A protein surface rich in arginine and lysine poses a chemical problem for a binder. Its charged groups are well solvated, so a partner must replace the water it displaces with suitable polar contacts while also finding nonpolar surface to bury. The target here, a peptidase, presented such a site, with basic side chains interspersed among tyrosines, and the binder was a 72-residue minibinder. All structures and changes in binding came from a computational model that assessed predicted interfaces, and none was measured.

The target sequence was: MSIVRRFKLAVDDFDVDHIGTLGSCHIEVVIYDTTEEMQDAMVRYGLPAHLARNSGGGFGHRIGKPYRGYLGIMRLALDTHLESVIIHECLHVAVRAAKWHYGVEELRLNEAKNGEREEVVAYYMQAFGWCLFNEVRRMGVIEEVA

The starting binder was: MKVKLNPDVLDAIRFEFALENGDDEEITFEDLGISPEAVKKADKDDEPIEITESDLAKVKDEELRELILEHA

Each candidate was made from the best design so far, the incumbent, and compared with it.

The first candidate combined F15I and D24E. Phe15, in the binder's first helix, lay against the target's Arg6, Phe7, Lys8, Glu28 and Tyr70, while the loop residue Asp24 only grazed target Ile3. The pair came out far behind in the prediction. No reliable pose emerged, leaving no new contacts to inspect, but a branched isoleucine probably could not cover the surface spanned by the flat ring.

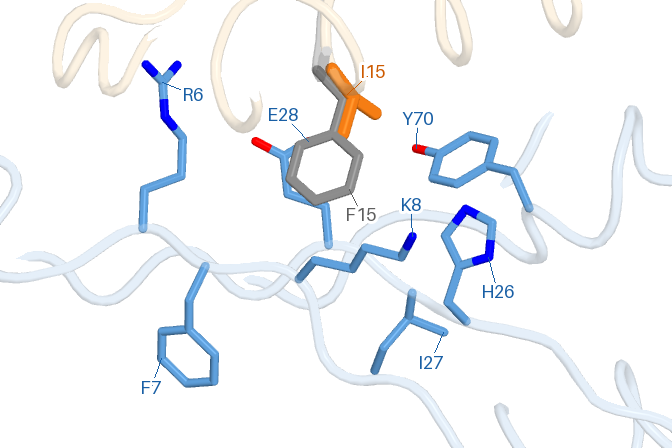
The F15I edit near target Arg6, Phe7, Lys8, Glu28 and Tyr70, with the old side chain gray, the new one orange and target residues blue. Dashes in these pictures mark polar contacts in a single prediction; only those that persist from model to model count as bonds in the text.

The next candidate carried D8N, V9A and D24L. In the first helix, Asp8 rested on the target's Arg62 and Gly64, and Val9 on its Tyr67; Asp24 again had only its glancing contact. Predicted affinity increased, and this design became the incumbent. Asn8 hydrogen-bonded to the target backbone at Gly64 and Lys65, Ala9 still met Tyr67, and Leu24 packed against target Ile3 and Arg5. An amide can donate hydrogen bonds where a carboxylate cannot, and leucine adds nonpolar surface, so either might have contributed.

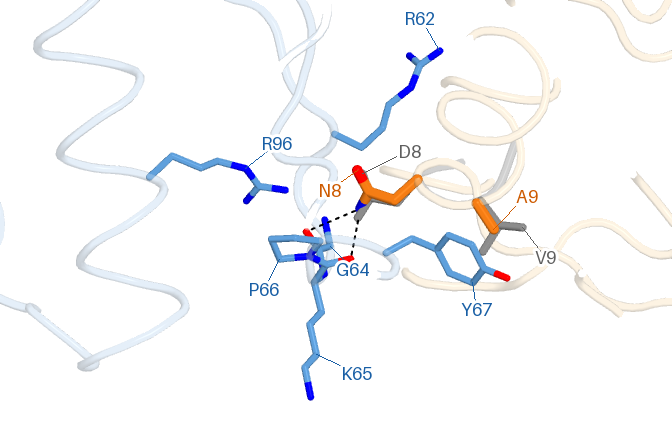
D8N and V9A beside target Arg62, Gly64, Lys65 and Tyr67.

L19D and L24F altered two leucines, the first touching target Arg6 and the second target Ile3 and Arg5. This candidate underperformed in silico. Asp19 scarcely reached the target's Lys8, and Phe24 only brushed its Arg6. Both aliphatic contacts had apparently been surrendered for little return, even with an acid placed near basic residues.

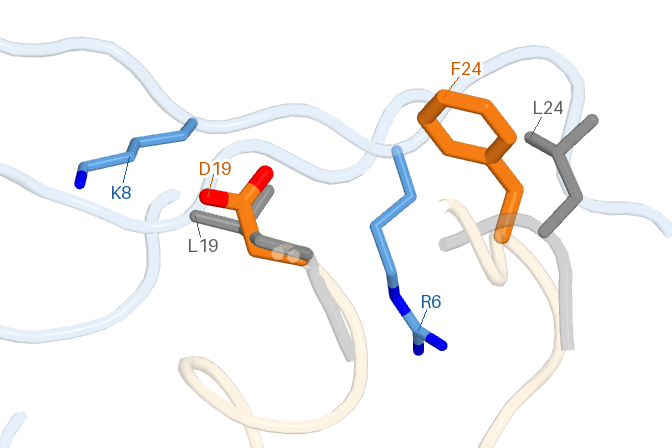
L24F and L19D near target Arg6 and Lys8, with the old binder laid onto the new pose.

F15Y, L24S and D43E changed the ring beside target Glu28 and Tyr70, the leucine on target Ile3, and a second-helix aspartate bonded to the target backbone at Ile63 and Gly64. The calculation strongly disfavored them. Tyr15 hydrogen-bonded to target His26 but left Arg6 and Phe7, Ser24 made no lasting contact, and Glu43 lost the backbone bonds. A new salt bridge from binder Asp46 to target Lys65 evidently could not offset these scattered losses.

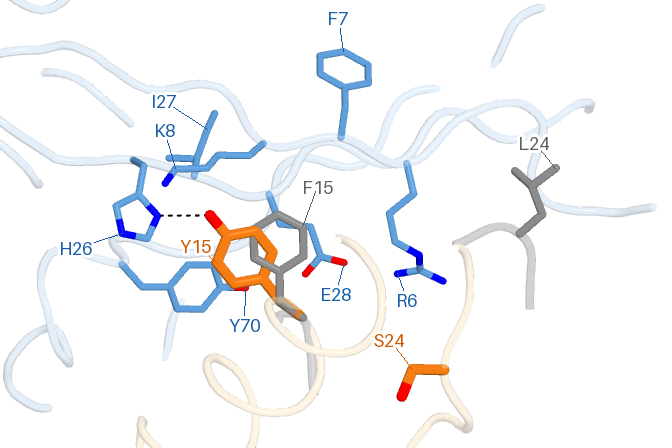
F15Y and L24S, with target Arg6, Phe7, Lys8, His26, Glu28 and Tyr70.

R14A, L24Y and E25N were tested together. Arg14, in the first helix, formed a salt bridge with target Glu28 but lay near the like-charged Arg6. In the loop, Leu24 touched target Ile3 and Arg5, and the backbone of Glu25 bonded to Arg6. Predicted affinity was essentially unchanged, and the incumbent stayed. Ala14 lost contact, Tyr24 retained Ile3, and Asn25 kept the backbone bond. Removing the arginine may have canceled an attraction and a repulsion together.

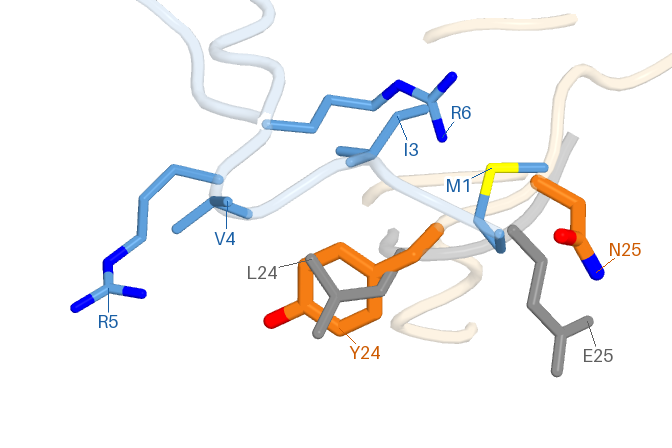
L24Y and E25N alongside target Ile3, Arg5 and Arg6.

A18L and E25D both concerned target Arg6, which Ala18 met from the first helix and Glu25 through its backbone. The candidate came out level in the prediction and was not adopted. Leu18 and Asp25 preserved those interactions, and Asp25 reached target Ile3 as Leu24 left it, although binder Asp23 lost its backbone bond to Arg6. The loop seemed able to trade contacts at little net cost.

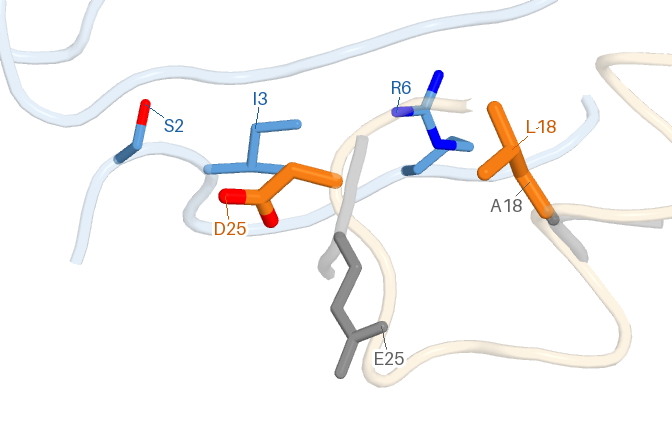
E25D and A18L near target Ser2, Ile3 and Arg6.

A9S and D11S placed two serines in the first helix. Ala9 had lain on target Tyr67, while Asp11 hydrogen-bonded to target Tyr45, paired with Arg62 and packed against Tyr70. Predicted affinity decreased sharply, and the complex could not be modeled with confidence. Loss of the carboxylate was a plausible cause, since serine is shorter and uncharged, though its effect was not separated from that of A9S.

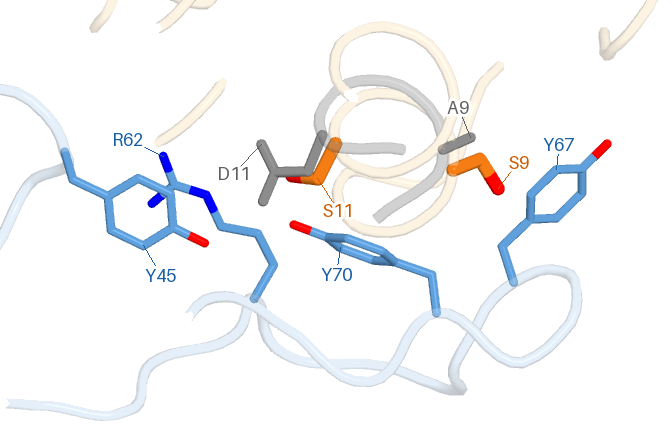
D11S and A9S, with target Tyr45, Arg62, Tyr67 and Tyr70.

A9G, L24V and E26D each shortened a side chain. Ala9 touched target Tyr67, Leu24 touched Ile3 and Arg5, and the loop residue Glu26 lay at the fringe of target Met1 and Arg44. The set was predicted to destabilize the complex substantially. Gly9 hardly met Tyr67, Val24 and Asp26 had no persistent partners, and the binder loop lost its backbone bonds to Arg6. The loop had apparently disengaged, and glycine may also have loosened the helix.

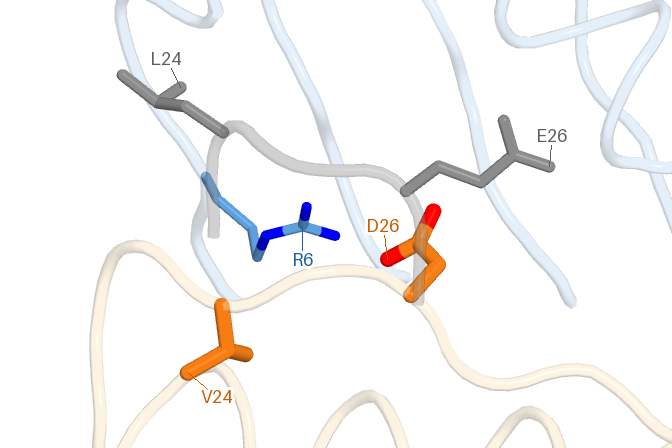
E26D and L24V with target Arg6, the old binder being laid onto the new pose.

R14D and F15E introduced acids in place of the arginine paired with target Glu28 and the ring extending from target Arg6 to Tyr70. The candidate underperformed badly in silico. Asp14 did form a salt bridge with Arg6, and Glu15 bonded to target His26, but Glu15 also approached the negative Glu28 and abandoned Arg6, Phe7 and Lys8. Acids thus seemed no general solution to this basic surface, especially at the expense of aromatic packing.

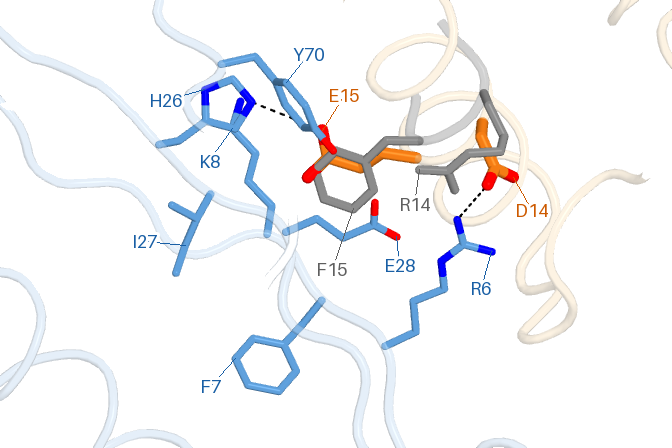
F15E and R14D among target Arg6, Phe7, Lys8, His26, Glu28 and Tyr70.

R14L, F15I and L24K revisited the same two helix residues, both in contact with target Glu28, along with the leucine on target Ile3 and Arg5. The prediction placed this candidate far behind. Leu14 found no partner, Ile15 retained only Glu28 and Tyr70, and Lys24 brought positive charge near Arg5. Hydrophobicity alone appeared insufficient at position 15, although repulsion in the loop may have shared the blame.

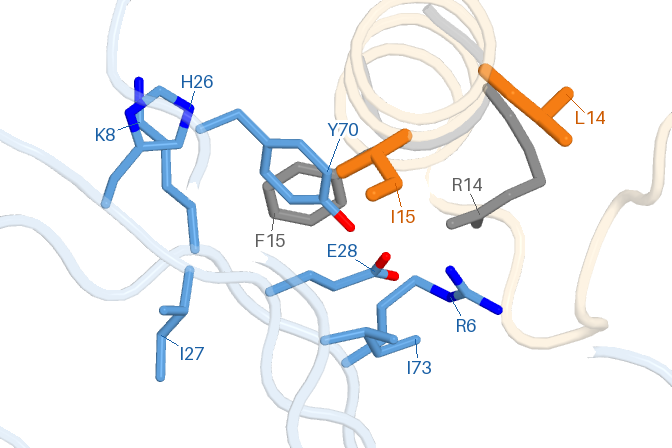
F15I and R14L, with target Arg6, Lys8, Glu28 and Tyr70.

R14K and E26W replaced the partner of target Glu28 and the glutamate skirting target Met1 and Arg44. The calculation disfavored the pair. Lys14 made no stable contact, whereas Trp26 packed on target Met1, Ile3 and Tyr32. Meanwhile binder Phe15, Ala18 and Asp23 all lost their hold on target Arg6, suggesting that the bulky indole gained its contacts by disturbing more useful ones.

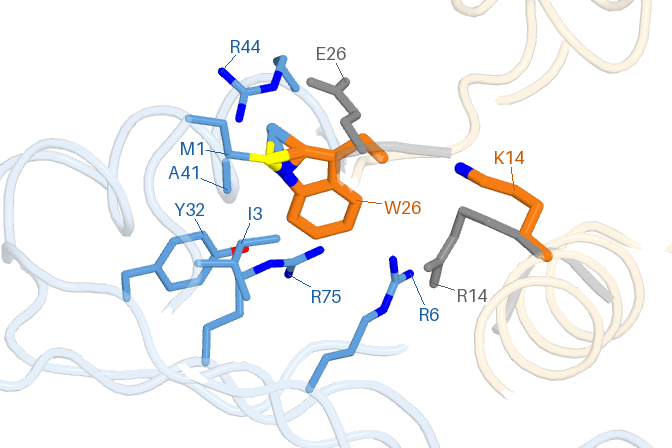
E26W and R14K near target Met1, Ile3, Arg6 and Tyr32.

In another candidate, A12L enlarged a first-helix alanine lying against target Tyr67 and Tyr70, and D43T removed the carboxylate bonded to the target backbone at Ile63 and Gly64. Predicted affinity fell. Leu12 reached the same tyrosines, while Thr43 kept its packing but lost the hydrogen bonds, and binder Asn8 also released Gly64. A looser grip on this target loop was a likely explanation, perhaps compounded by crowding at position 12.

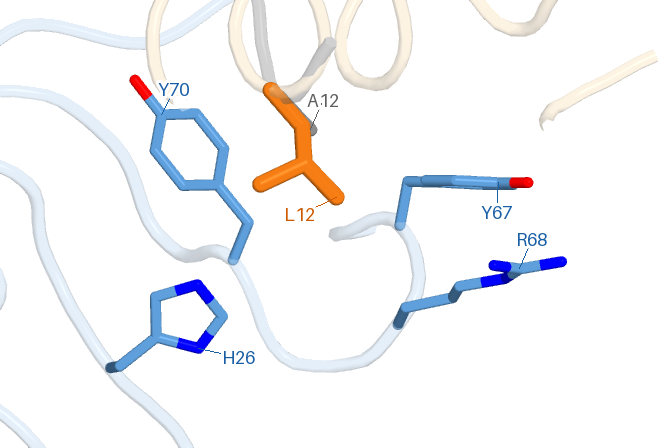
A12L beside target His26, Tyr67, Arg68 and Tyr70.

P7Y, N8E and A12M enlarged three first-helix residues. Pro7 rested on target Arg62, Asn8 bonded to the backbone of Gly64 and Lys65, and Ala12 faced Tyr67 and Tyr70. These edits were heavily disfavored by the calculation. Tyr7 stayed on Arg62, Glu8 gained a salt bridge to target Arg96, and Met12 extended to Arg68. However, a bond to the Arg62 backbone replaced the earlier ones at position 8, and binder Asp43 lost contacts with Arg62 and Ile63. The added bulk may have displaced the binder from this loop.

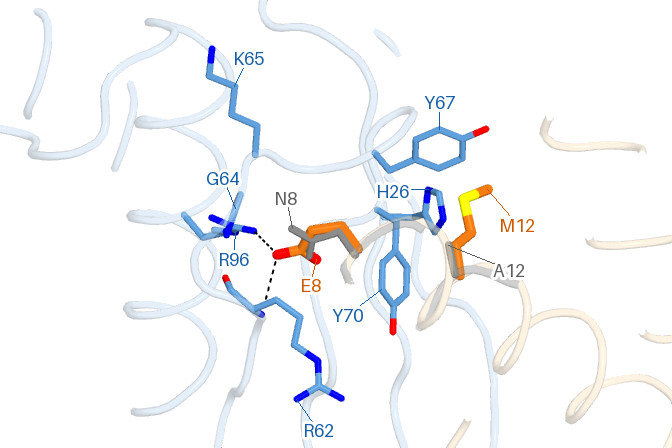
N8E and A12M, with target Arg62, Gly64, Lys65, Tyr67, Tyr70 and Arg96.

P7N and A18R changed small residues at opposite ends of the first helix, which packed on target Arg62 and Arg6, respectively. The result was a large decrease in predicted affinity. With no dependable pose the cause remained uncertain, but leucine had been tolerated at position 18, so placing a positive charge beside Arg6 was more suspect than added size.

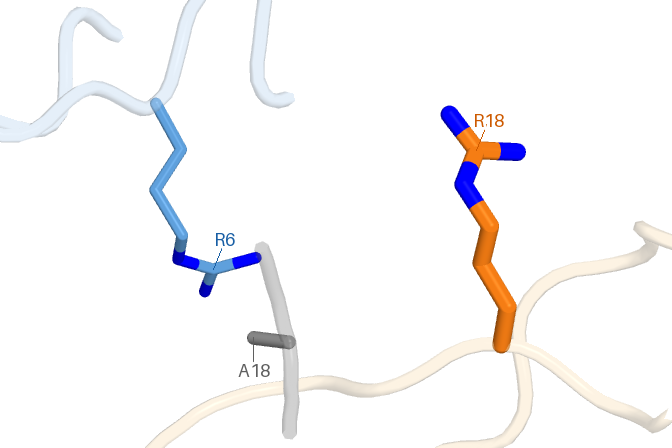
A18R near target Arg6, with the variant laid onto the earlier design's pose.

D11E lengthened the acid that engaged target Tyr45, Arg62 and Tyr70, and E25N again changed the residue whose backbone bonded to target Arg6. This candidate came out behind in the prediction. Glu11 preserved the salt bridge but lost the hydrogen bond to Tyr45; Asn25 kept its bond, while binder Leu24 slipped off Ile3. Because E25N had appeared in a neutral candidate, the extra methylene at position 11 was the likelier liability.

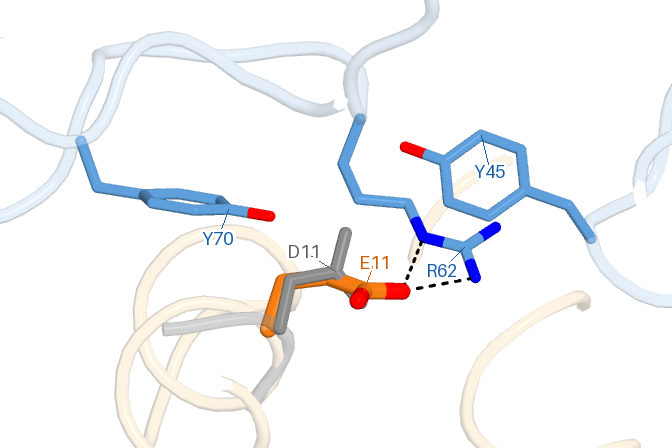
D11E with target Tyr45, Arg62 and Tyr70.

F29Y and P36L modified a loop phenylalanine with no regular target contact and a second-helix proline that just reached target Arg44. The candidate outperformed the incumbent in silico and replaced it. The Tyr29 hydroxyl could now hydrogen-bond to target Arg62, Leu36 packed on Arg44 and Gly46, and binder Asn8 gained a bond to the Arg62 backbone. Both edits plausibly extended the interface from underused positions, though neither was tested alone.

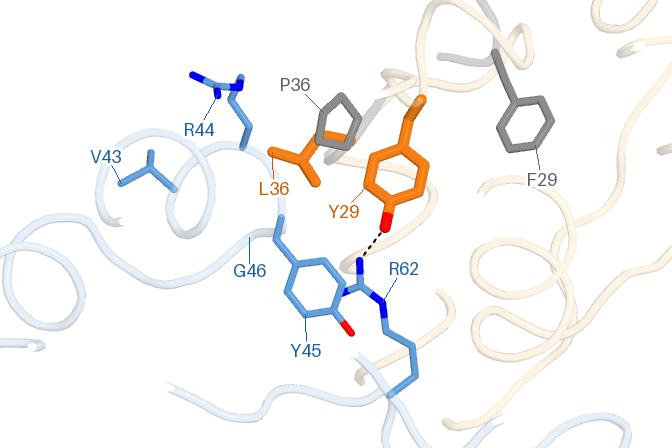
P36L and F29Y near target Arg44, Tyr45, Gly46 and Arg62.

A12T, R14K and L19I were then made in the new incumbent. Ala12 touched target Tyr67 and Tyr70, Arg14 paired with Glu28 near the positive Arg75, and Leu19 skimmed Arg6, Phe7 and Lys8. The calculation showed no clear preference, so the edits were dropped. Thr12 kept only Tyr67, Lys14 disengaged and binder Asn8 lost some bonds, while Ile19 settled on Arg6 and Phe7. Gains and losses may have balanced, and the Arg14 salt bridge again seemed dispensable.

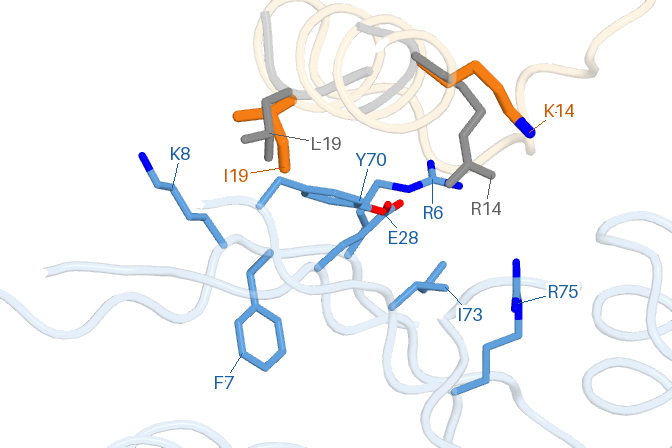
L19I and R14K, with target Arg6, Phe7, Glu28 and Arg75.

P7E, D11A and D23E altered the proline on target Arg62, the aspartate linking Tyr45 with Arg62, and a loop aspartate whose backbone bonded to target Arg6. Together they were predicted to destabilize the complex severely. No credible pose was obtained. As with D11S, removal of the carboxylate was a likely cause, and an acid added at position 7 did not rescue it.

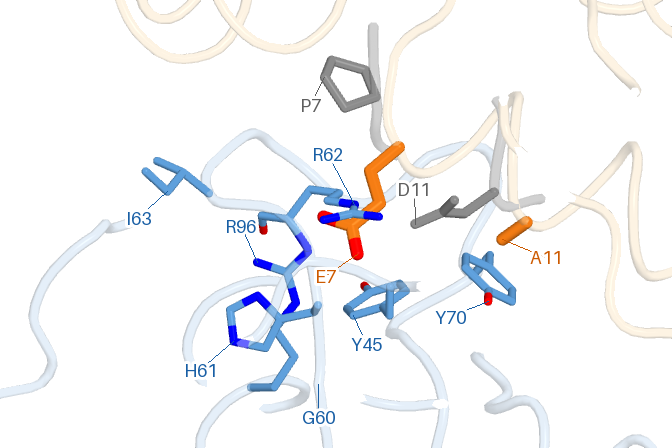
P7E and D11A near target Tyr45, Arg62 and Tyr70, with the variant laid onto the earlier design's pose.

The best design overall therefore carried D8N, V9A, D24L, F29Y and P36L. It came out far ahead of the starting binder in the prediction, with a confidently modeled interface.

Its sequence was: MKVKLNPNALDAIRFEFALENGDLEEITYEDLGISLEAVKKADKDDEPIEITESDLAKVKDEELRELILEHA

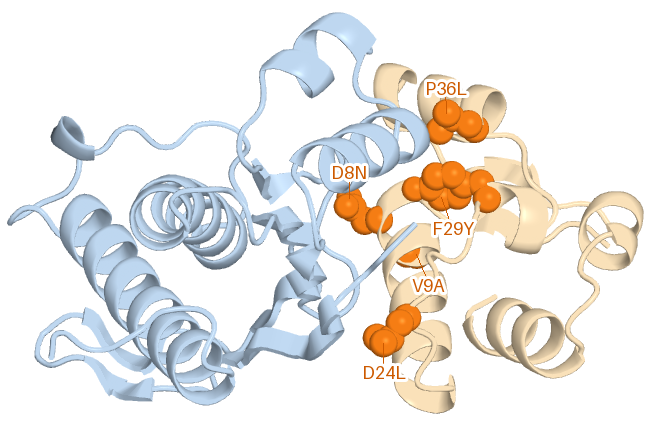
The whole final complex, with the target pale blue, the binder pale orange and side chains differing from the start shown as orange spheres.

Since edits always came in groups, the preferences of individual positions remained inferences. The predictions favored a first helix presenting phenylalanine at position 15, spread across the target's strand residues and Tyr70, and aspartate at position 11, sized to engage both Tyr45 and Arg62. Compact side chains at positions 9 and 12 suited the target's tyrosines. Around the target loop from Arg62 to Lys65, the calculation favored retaining Pro7 and supplying hydrogen bonds from Asn8, Tyr29 and Asp43. At the margins it favored nonpolar packing from Leu24 on target Ile3 and Leu36 on target Arg44 and Gly46, with the binder loop's backbone held against Arg6. Binder positions 14 and 25 appeared permissive. The changes to avoid, according to the predictions, were replacing Phe15 or Asp11, even conservatively, placing positive charge beside the target's Arg5 or Arg6, and adding bulk or salt bridges at the expense of existing backbone hydrogen bonds.